Antibody changes against an HTH hxlR-type domain-containing protein

The antibody Fv covered a mixed surface on a bacterial HTH hxlR-type domain-containing protein: a short loop bearing an aspartate and a proline, neighboring strands with exposed glutamates, and helices offering both charged and nonpolar side chains. All structures and binding effects described here were computed, not measured.

Target: MSTPTRKASATEALSLPEPCPLVEFVTLVSGKWAIPLLYRLIINDGPIRFRELQRAARPITQKELTKQLRLLETRGLVHRTVYPEMPPHVEYEATPVARQLLGSLESIAAWMRTHGRSLHSEKPAAPRRTTGHPPPEKSKA

Starting design: VH: QVQLQESGPGLVKPSETLSLTCTVSGFSIDSYSNHWVRQAPGKGLEWLGVIYSTGRTVYNTPFTSRLTISVDTSKNQFSLKLSSVTAADTAVYYCARLYKGPLAHWGQGTLVTVSS VL: EIVLTQSPDFQSVTPKEKVTITCRASQSVYGDIHWYQQKPDQSPKLLIKHANELHSGIPSRFSGSGSGTDFTLTINSLEAEDAATYYCQQRLNHHWTFGQGTKLEIK

Folding the sequences together gives this model.
Amino acid sequence: MSTPTRKASATEALSLPEPCPLVEFVTLVSGKWAIPLLYRLIINDGPIRFRELQRAARPITQKELTKQLRLLETRGLVHRTVYPEMPPHVEYEATPVARQLLGSLESIAAWMRTHGRSLHSEKPAAPRRTTGHPPPEKSKA
Amino acid sequence: QVQLQESGPGLVKPSETLSLTCTVSGFSIDSYSNHWVRQAPGKGLEWLGVIYSTGRTVYNTPFTSRLTISVDTSKNQFSLKLSSVTAADTAVYYCARLYKGPLAHWGQGTLVTVSS
Amino acid sequence: EIVLTQSPDFQSVTPKEKVTITCRASQSVYGDIHWYQQKPDQSPKLLIKHANELHSGIPSRFSGSGSGTDFTLTINSLEAEDAATYYCQQRLNHHWTFGQGTKLEIK
């Protein structure tokens, strides 16, 4: 497939000279779930099980959590350990490189707490209340 | 506010088992990792081992055959047992809780003397 | 096993001077070095986390730097209350180790 040879294309005029490290970072942690999962793994600061991660990242589905953990593992941000038990026991933890992000993530969070009300940020939907049948109370949500 | 408090006998005879308990308040024991660290008189800090929220343990290499760390979540406690003690095991024993990387919360320490 | 070697082991220091303590790791620990202060008959107290982040409530005269294998704790204007033993600590590969300690005494 040959590339377009058009002169005066806006695409040609906008080619970037080299990748910005911030753009590379955004690509690394893109999507709705990457940062929430990564932050939980970093602050857990040790191995954690799939079900506990799923509980922490509700309403993520099991399929989506599996996909996200595989992506984070491929990117070198999460380490997965399988113990040969019956049934197999699987644990996840942040890698040492990923733990280096904690201060940066907390600084961004602090900035958002200070300025976020004056910005157009998307907020999570409020929990839906059902008439007559409230959701089961969780002892440790 | 997280608080940790060591308890147990201060005197243990050689060849017996040293047994200590750490009582934690302010957080659930199974939400972060919990550690035992000791310090012999006039010496530096020596890490003994950790129990993670999953129940998995890791022990410092010299202690793998003698050390057991366990948890009782109903009492919000974790425990240390060190078997076959000698005078070299005389130390102040600390429990500590890891939080966001470092051992951020420490108990006050308890001296255990191994003597006949 | 990752060995942390501190330097010096002991230093007699004068108030208001700058003091530097080093910690060298036998292999890279990235920025996973933490510093603790221990006064006689007291538990260790966290000073610096992740090599260079000052813990809440610690005076700004304390600072940390370094990455990889070489780390430094600095006290920029020593006060008499800073007489203590200082430890670096790493946690790579599920194995926590401490440096051997650096004792500071006031002249």
């Amino acid at each position: 497939m040959s590339t377009p040879t058009r002169k005066a294309s806006a695409t040609e005029a906008l080619s970037l000279p080299e990748p910005c490290p911030l753009v590379e970072f955004v690509t690394l942690v893109s999507g709705k779930w990457a940062i929430p999962l990564l932050y939980r793994l970093i602050i857990n600061d040790g191995p954690i099980r799939f079900r506990e991660l799923q509980r922490a990242a509700r309403p993520i589905t099991q399929k989506e959590l599996t996909k996200q953990l595989r992506l984070l593992e491929t990117r070198g941000l999460v380490h997965r350990t399988v113990y040969p038990e019956m049934p197999p026991h699987v644990e996840y933890e942040a890698t040492p490189v990923a733990r280096q992000l904690l201060g940066s993530l907390e600084s961004i969070a602090a900035w958002m707490r200070t300025h976020g009300r004056s910005l157009h940020s998307e907020k999570p939907a409020a929990p839906r209340r059902t008439t007559g049948h409230p959701p089961p109370e969780k002892s440790k949500a | 506010q997280v608080q940790l408090q060591e308890s147990g006998p201060g005197l243990v005879k050689p060849s017996e088992t040293l047994s200590l308990t750490c009582t934690v308040s302010g957080f659930s024991i199974d939400s972060y990792s919990n550690h035992w660290v000791r310090q012999a008189p006039g010496k530096g800090l020596e890490w003994l081992g950790v129990i993670y929220s999953t129940g998995r343990t890791v022990y410092n290499t010299p202690f793998t055959s003698r050390l057991t760390i366990s948890v009782d979540t109903s009492k919000n406690q974790f425990s240390l047992k060190l078997s076959s003690v000698t005078a070299a095991d005389t130390a102040v024993y600390y429990c500590a809780r890891l939080y966001k990387g470092p051992l951020a919360h420490w108990g006050q320490g308890t001296l255990v003397t191994v003597s006949s | 096993e990752i060995v942390l070697t501190q330097s010096p082991d002991f230093q007699s220091v004068t108030p208001k001077e700058k003091v530097t303590i080093t910690c060298r790791a036998s292999q890279s620990v990235y920025g996973d070095i933490h510093w603790y202060q221990q006064k006689p008959d007291q538990s260790p107290k966290l000073l610096i986390k992740h090599a260079n982040e000052l813990h809440s409530g610690i005076p700004s005269r304390f600072s940390g730097s370094g990455s990889g294998t070489d780390f430094t704790l600095t006290i920029n204007s020593l006060e008499a209350e800073d007489a203590a033993t200082y430890y670096c600590q790493q946690r790579l590969n599920h194995h926590w180790t401490f440096g051997q300690g650096t004792k500071l005494e006031i002249k």

Binder residues are marked HC (heavy chain) or LC (light chain), and unmarked residues belong to the target. Numbering is sequential along each chain.

Round 1 combined HC Tyr32Gly, HC Leu98Thr, LC Gly31Ser and LC Trp96Pro, for a predicted loss. HC Tyr32 had rested against Asn44 and HC Leu98 against Asp45. Smaller side chains may have left these uncovered, but the variant could not be placed reliably on the target.

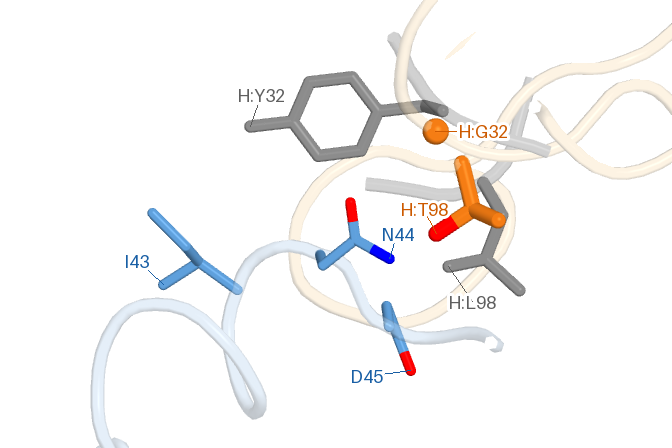
HC Leu98Thr and HC Tyr32Gly near Ile43, Asn44 and Asp45, with old side chains gray, new ones orange and target residues blue. The close-ups each come from a single predicted structure, whose polar contacts are dashed; the text goes by what most predictions agree on, which may be fewer bonds.

In round 2, LC Tyr30Leu and LC His94Lys left predicted binding about the same. The lysine replaced a hydrogen bond to Glu93 with a salt bridge. The leucine gave up the ring's contacts with Pro96 and Val97, and a backbone hydrogen bond to Gln100 shifted to it from LC Gly31. These effects may have canceled out.

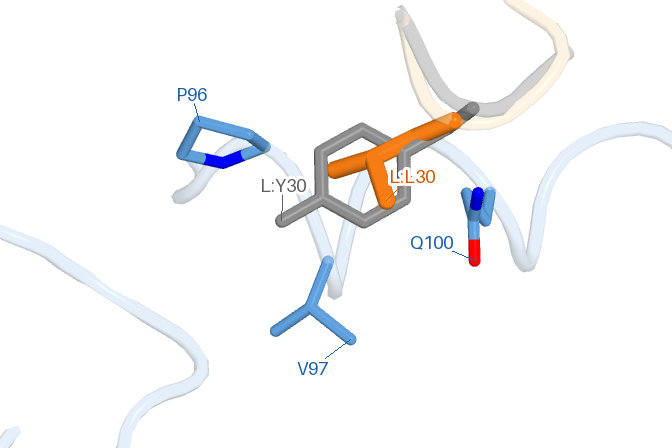
LC Tyr30Leu beside Pro96, Val97 and Gln100.

Round 3 tried HC Tyr32Arg, HC Tyr52Thr, LC Gly31Val and LC Arg91Tyr, giving a much poorer predicted binder. No dependable complex emerged. Removing the salt bridge from LC Arg91 to Asp45, or the HC Tyr52 ring lying over Gly46 and Pro47, could have loosened the hold on the target's loop.

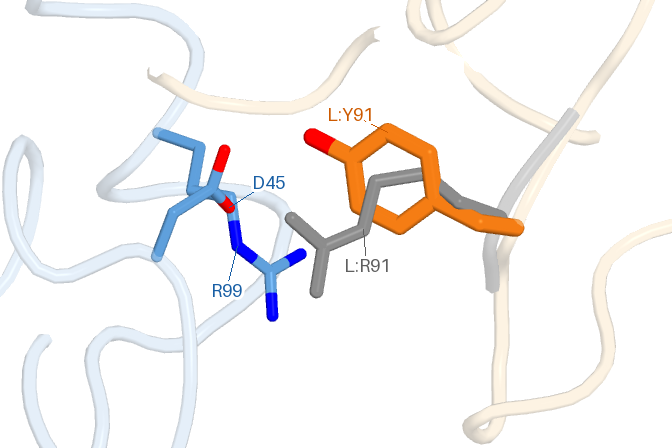
LC Arg91Tyr with Asp45 and Arg99.

With HC Asp30Glu, HC Tyr32Ser, HC Arg56Met and LC Gly31Ala, the round 4 variant was predicted to bind far worse, and its position was uncertain. HC Arg56 had formed salt bridges with Glu85 and Glu91 and hydrogen bonds with Tyr83 and His89. Uncharged methionine cannot replace these, which probably contributed.

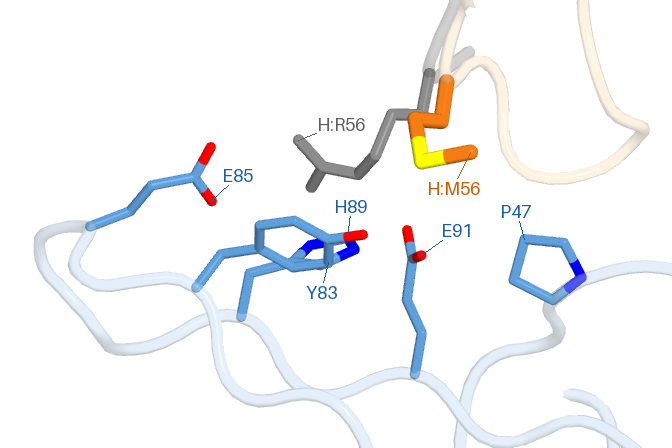
HC Arg56Met among Tyr83, Glu85, His89 and Glu91.

Round 5 paired HC Ser33Arg with LC His94Asn and was computed to be strongly unfavorable. HC Ser33 had only grazed Asp45, while LC His94 had hydrogen-bonded to Glu93. Arginine may have been too bulky despite its complementary charge, or asparagine too short, though no trustworthy structure showed either.

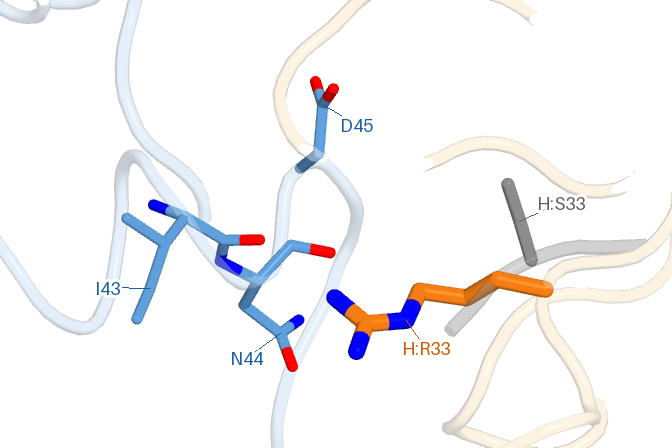
HC Ser33Arg near Ile43, Asn44 and Asp45.

HC Ser53Thr and LC Asp32Trp brought a large predicted loss in round 6, leaving the binding mode unresolved. HC Ser53 had brushed Asn44 and Pro47, whereas LC Asp32 had held a salt bridge with Arg99. Exchanging that acid for a large neutral ring was the likelier cause.

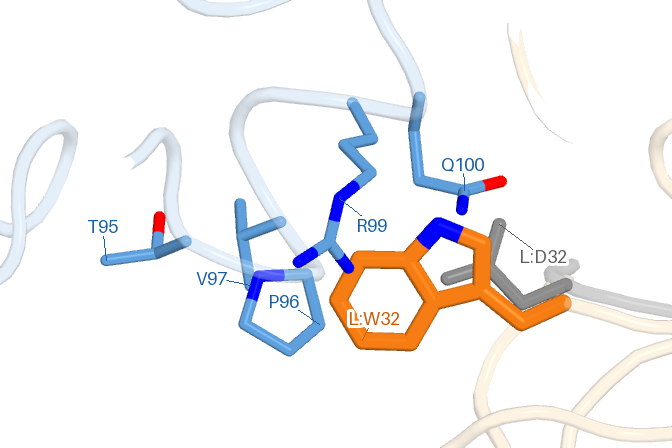
LC Asp32Trp near Pro96, Arg99 and Gln100.

Round 7 made HC Ser33Thr, HC Ser53Thr and LC Gly31Ser, a predicted gain that replaced the starting design as the running best. Both threonines touched the target lightly around Asn44, and LC Ser31 kept the backbone hydrogen bond to Gln100. Elsewhere, HC Lys100 gained a hydrogen bond to Tyr39, HC Tyr32 left Asn44, and LC Glu53 no longer lay near the like-charged Glu106. The benefit may have come from a subtle resettling of the interface.

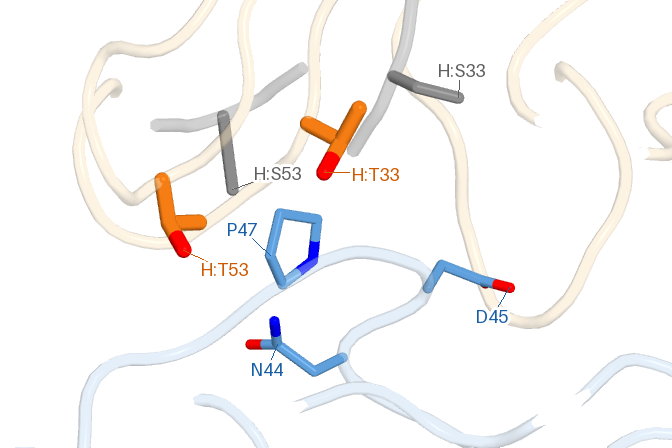
HC Ser53Thr and HC Ser33Thr beside Asn44, Asp45 and Pro47.

In round 8, HC Tyr32Lys and HC Tyr99Phe were computed to be roughly neutral and were not kept. The lysine lost the tyrosine's contacts with Pro134 and Pro135 near the target's C-terminus, while the phenylalanine still grazed Asp45 but no longer Glu137. Those tail contacts apparently mattered little.

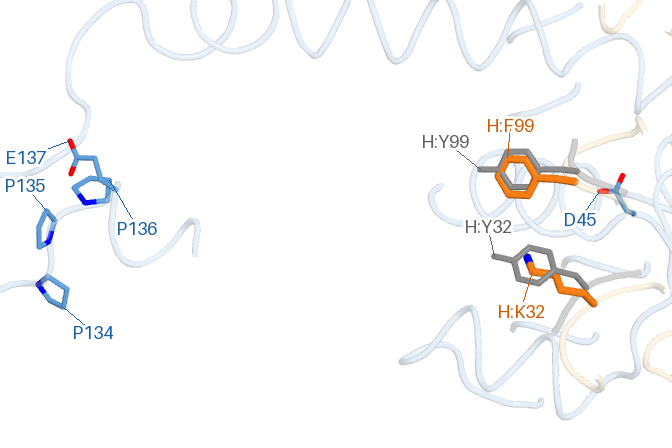
HC Tyr32Lys and HC Tyr99Phe with Asp45 and Pro134 through Glu137.

Round 9 introduced HC Leu98Met, HC Lys100Met, LC Asp32Thr and LC His94Tyr, and the variant was predicted to bind much worse. HC Lys100 had paired with Glu106 and hydrogen-bonded to Tyr39, both through an amino group that methionine lacks. Hydrogen bonds from LC Asp32 to Gln100 and LC His94 to Glu93 were also at risk, but the modelled complex was too uncertain to show what survived.

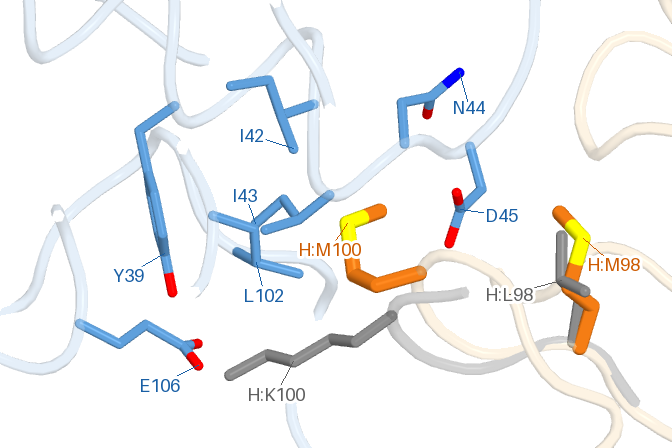
HC Lys100Met and HC Leu98Met near Tyr39, Ile43, Asp45 and Glu106.

HC Arg56Ser, HC Tyr99Trp and LC Tyr30Trp yielded a far poorer predicted binder in round 10, with no reliable placement. As in round 4, the arginine serving Glu85 and Glu91 was gone. Tryptophan may also have fitted badly where LC Tyr30 had lain against Pro96 and Gln100.

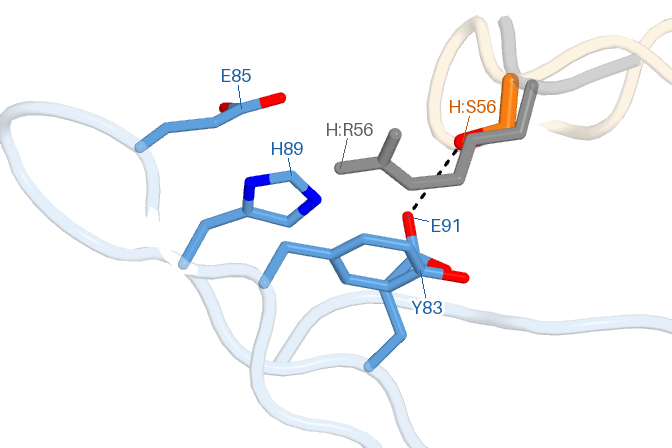
HC Arg56Ser with Tyr83, Glu85, His89 and Glu91.

Round 11 combined HC Gly26Arg, HC Phe27Met, HC Ser31Leu and HC Tyr52Asp, for a steep predicted loss and an ill-defined complex. The first three positions had touched at most the target's tail. The fourth traded the ring over Gly46 and Pro47 for a negative charge near an acidic surface, a plausible mismatch.

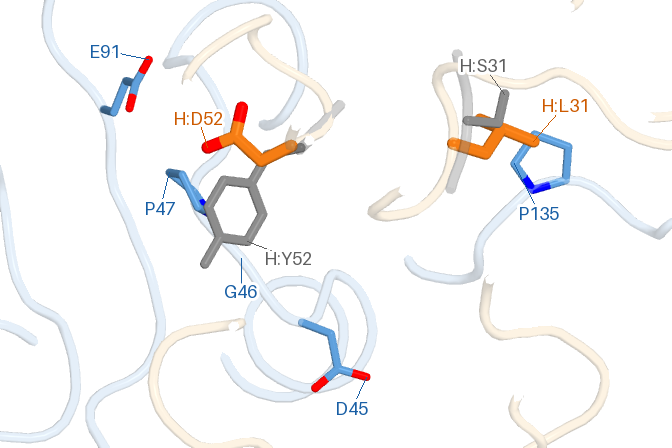
HC Tyr52Asp and HC Ser31Leu with Asp45, Gly46, Pro47, Glu91 and Pro135.

In round 12, HC Thr54Arg, HC Leu98Lys, LC Ser31Leu and LC His94Ile were computed to be highly unfavorable. HC Thr54 had fitted against Pro47 and Ile48 while hydrogen-bonding to Glu91, a niche perhaps too tight for arginine. Isoleucine could not keep the histidine's bond to Glu93. The new contacts could not be modelled with confidence.

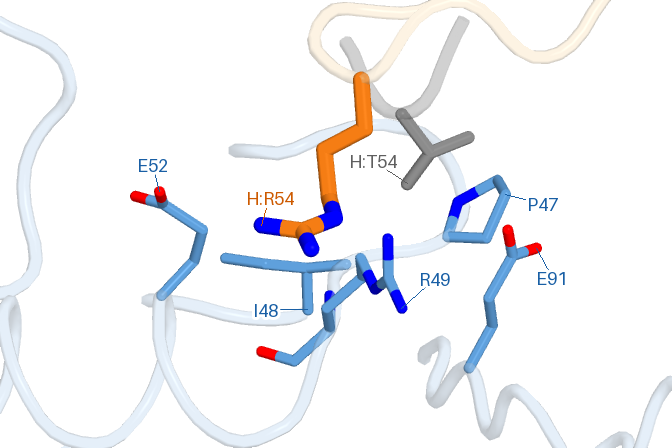
HC Thr54Arg near Pro47, Ile48, Arg49 and Glu91.

HC Tyr52His and LC Leu92Gln made little predicted difference in round 13, so the running best stood. The smaller ring retained Pro47 but not Gly46, and the glutamine exchanged packing against Pro96 for a hydrogen bond to Arg99. That bond may have offset those lost between HC Thr54 and Glu91 and between the HC Lys100 backbone and Asp45.

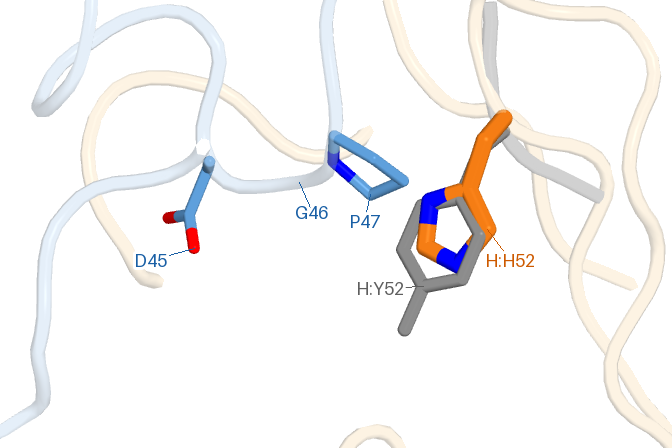
HC Tyr52His beside Asp45, Gly46 and Pro47.

Round 14 joined HC Tyr32Lys and HC Tyr99Phe with HC Ala104Asp and LC Leu92Val, producing a better predicted binder that became the running best. The tail contacts again disappeared, HC position 104 had no steady target contact before or after, and the valine only skimmed Pro96 and Arg99 where leucine had packed against Pro96. Comparison with round 8 pointed to one or both added changes, but the contacts did not explain the gain.

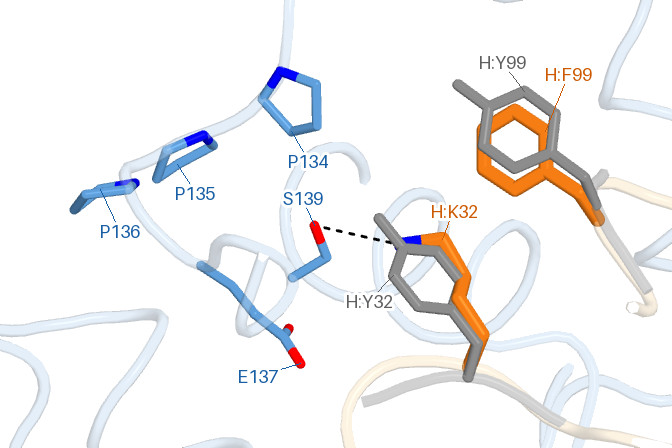
HC Tyr32Lys and HC Tyr99Phe near Pro134 through Glu137 and Ser139.

With HC Ile29Val and LC Trp96Ala, the round 15 design was predicted to bind better, and both changes were carried forward. Neither position steadily touched the target in either form, so the effect was probably indirect. HC Thr33 now packed against Asp45, and LC Val92 settled onto Pro96 with a backbone hydrogen bond to Arg99, while LC Arg91 stopped packing against Arg99.

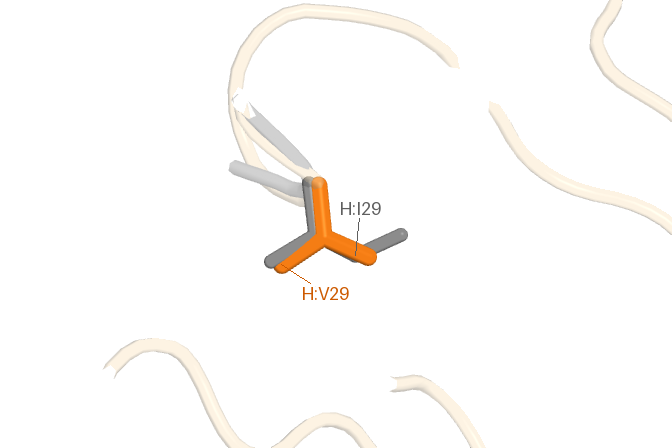
HC Ile29Val, with no target residue close enough to be drawn.

Round 16 tried LC Val92Tyr, LC Asn93Asp and LC His94Lys, a large predicted loss. The tyrosine kept the valine's contacts, the aspartate only brushed Arg99, and the lysine formed a salt bridge with Glu93 but lost the histidine's contact with Pro47. HC Thr33 and HC Lys100 each lost an interaction with Asp45, and LC Tyr30 left Pro96. The new salt bridge apparently could not make up for a poorer fit elsewhere.

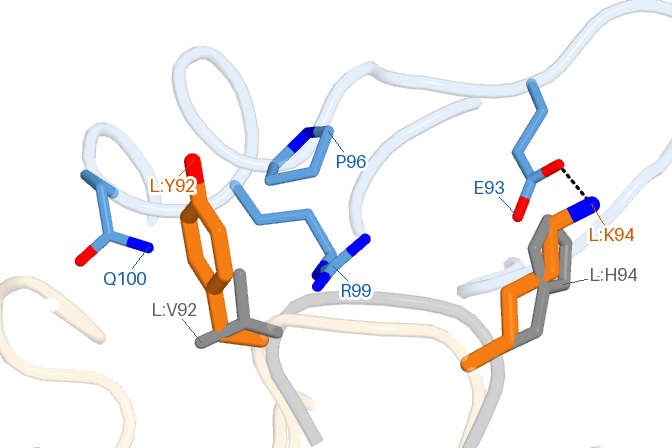
LC Val92Tyr and LC His94Lys with Glu93, Pro96, Arg99 and Gln100.

The best design overall came from round 15 and was predicted to bind far better than the start, with a confidently modelled interface. It carried the changes of rounds 7, 14 and 15.

Final design: VH: QVQLQESGPGLVKPSETLSLTCTVSGFSVDSKTNHWVRQAPGKGLEWLGVIYTTGRTVYNTPFTSRLTISVDTSKNQFSLKLSSVTAADTAVYYCARLFKGPLDHWGQGTLVTVSS VL: EIVLTQSPDFQSVTPKEKVTITCRASQSVYSDIHWYQQKPDQSPKLLIKHANELHSGIPSRFSGSGSGTDFTLTINSLEAEDAATYYCQQRVNHHATFGQGTKLEIK

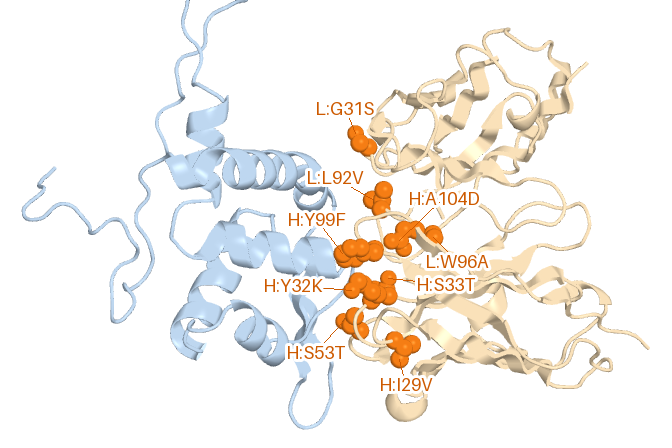
The whole final complex, with the target pale blue, the binder pale orange and side chains that differ from the start as orange spheres.

The predictions favored a binder that surrounded Asp45, using LC Arg91 for charge, HC Thr33 and HC Leu98 for packing, and the backbones of HC Lys100 and HC Gly101 for hydrogen bonds. Around that center they favored complementary charges: HC Arg56 for Glu85 and Glu91, HC Lys100 for Glu106, and LC Asp32 for Arg99. A ring at HC 52 and a compact threonine at HC 54 suited Pro47, LC Tyr30 and LC Val92 covered Pro96, and LC His94 supplied a hydrogen bond to Glu93.

Predicted gains came from changes at lightly touching or noncontacting positions that left the main charged side chains in place. The predictions argued against removing those charges, placing an acid at HC 52, or adding much bulk at HC 33, HC 54, LC 31 or LC 32, although each of these was tried only alongside other changes.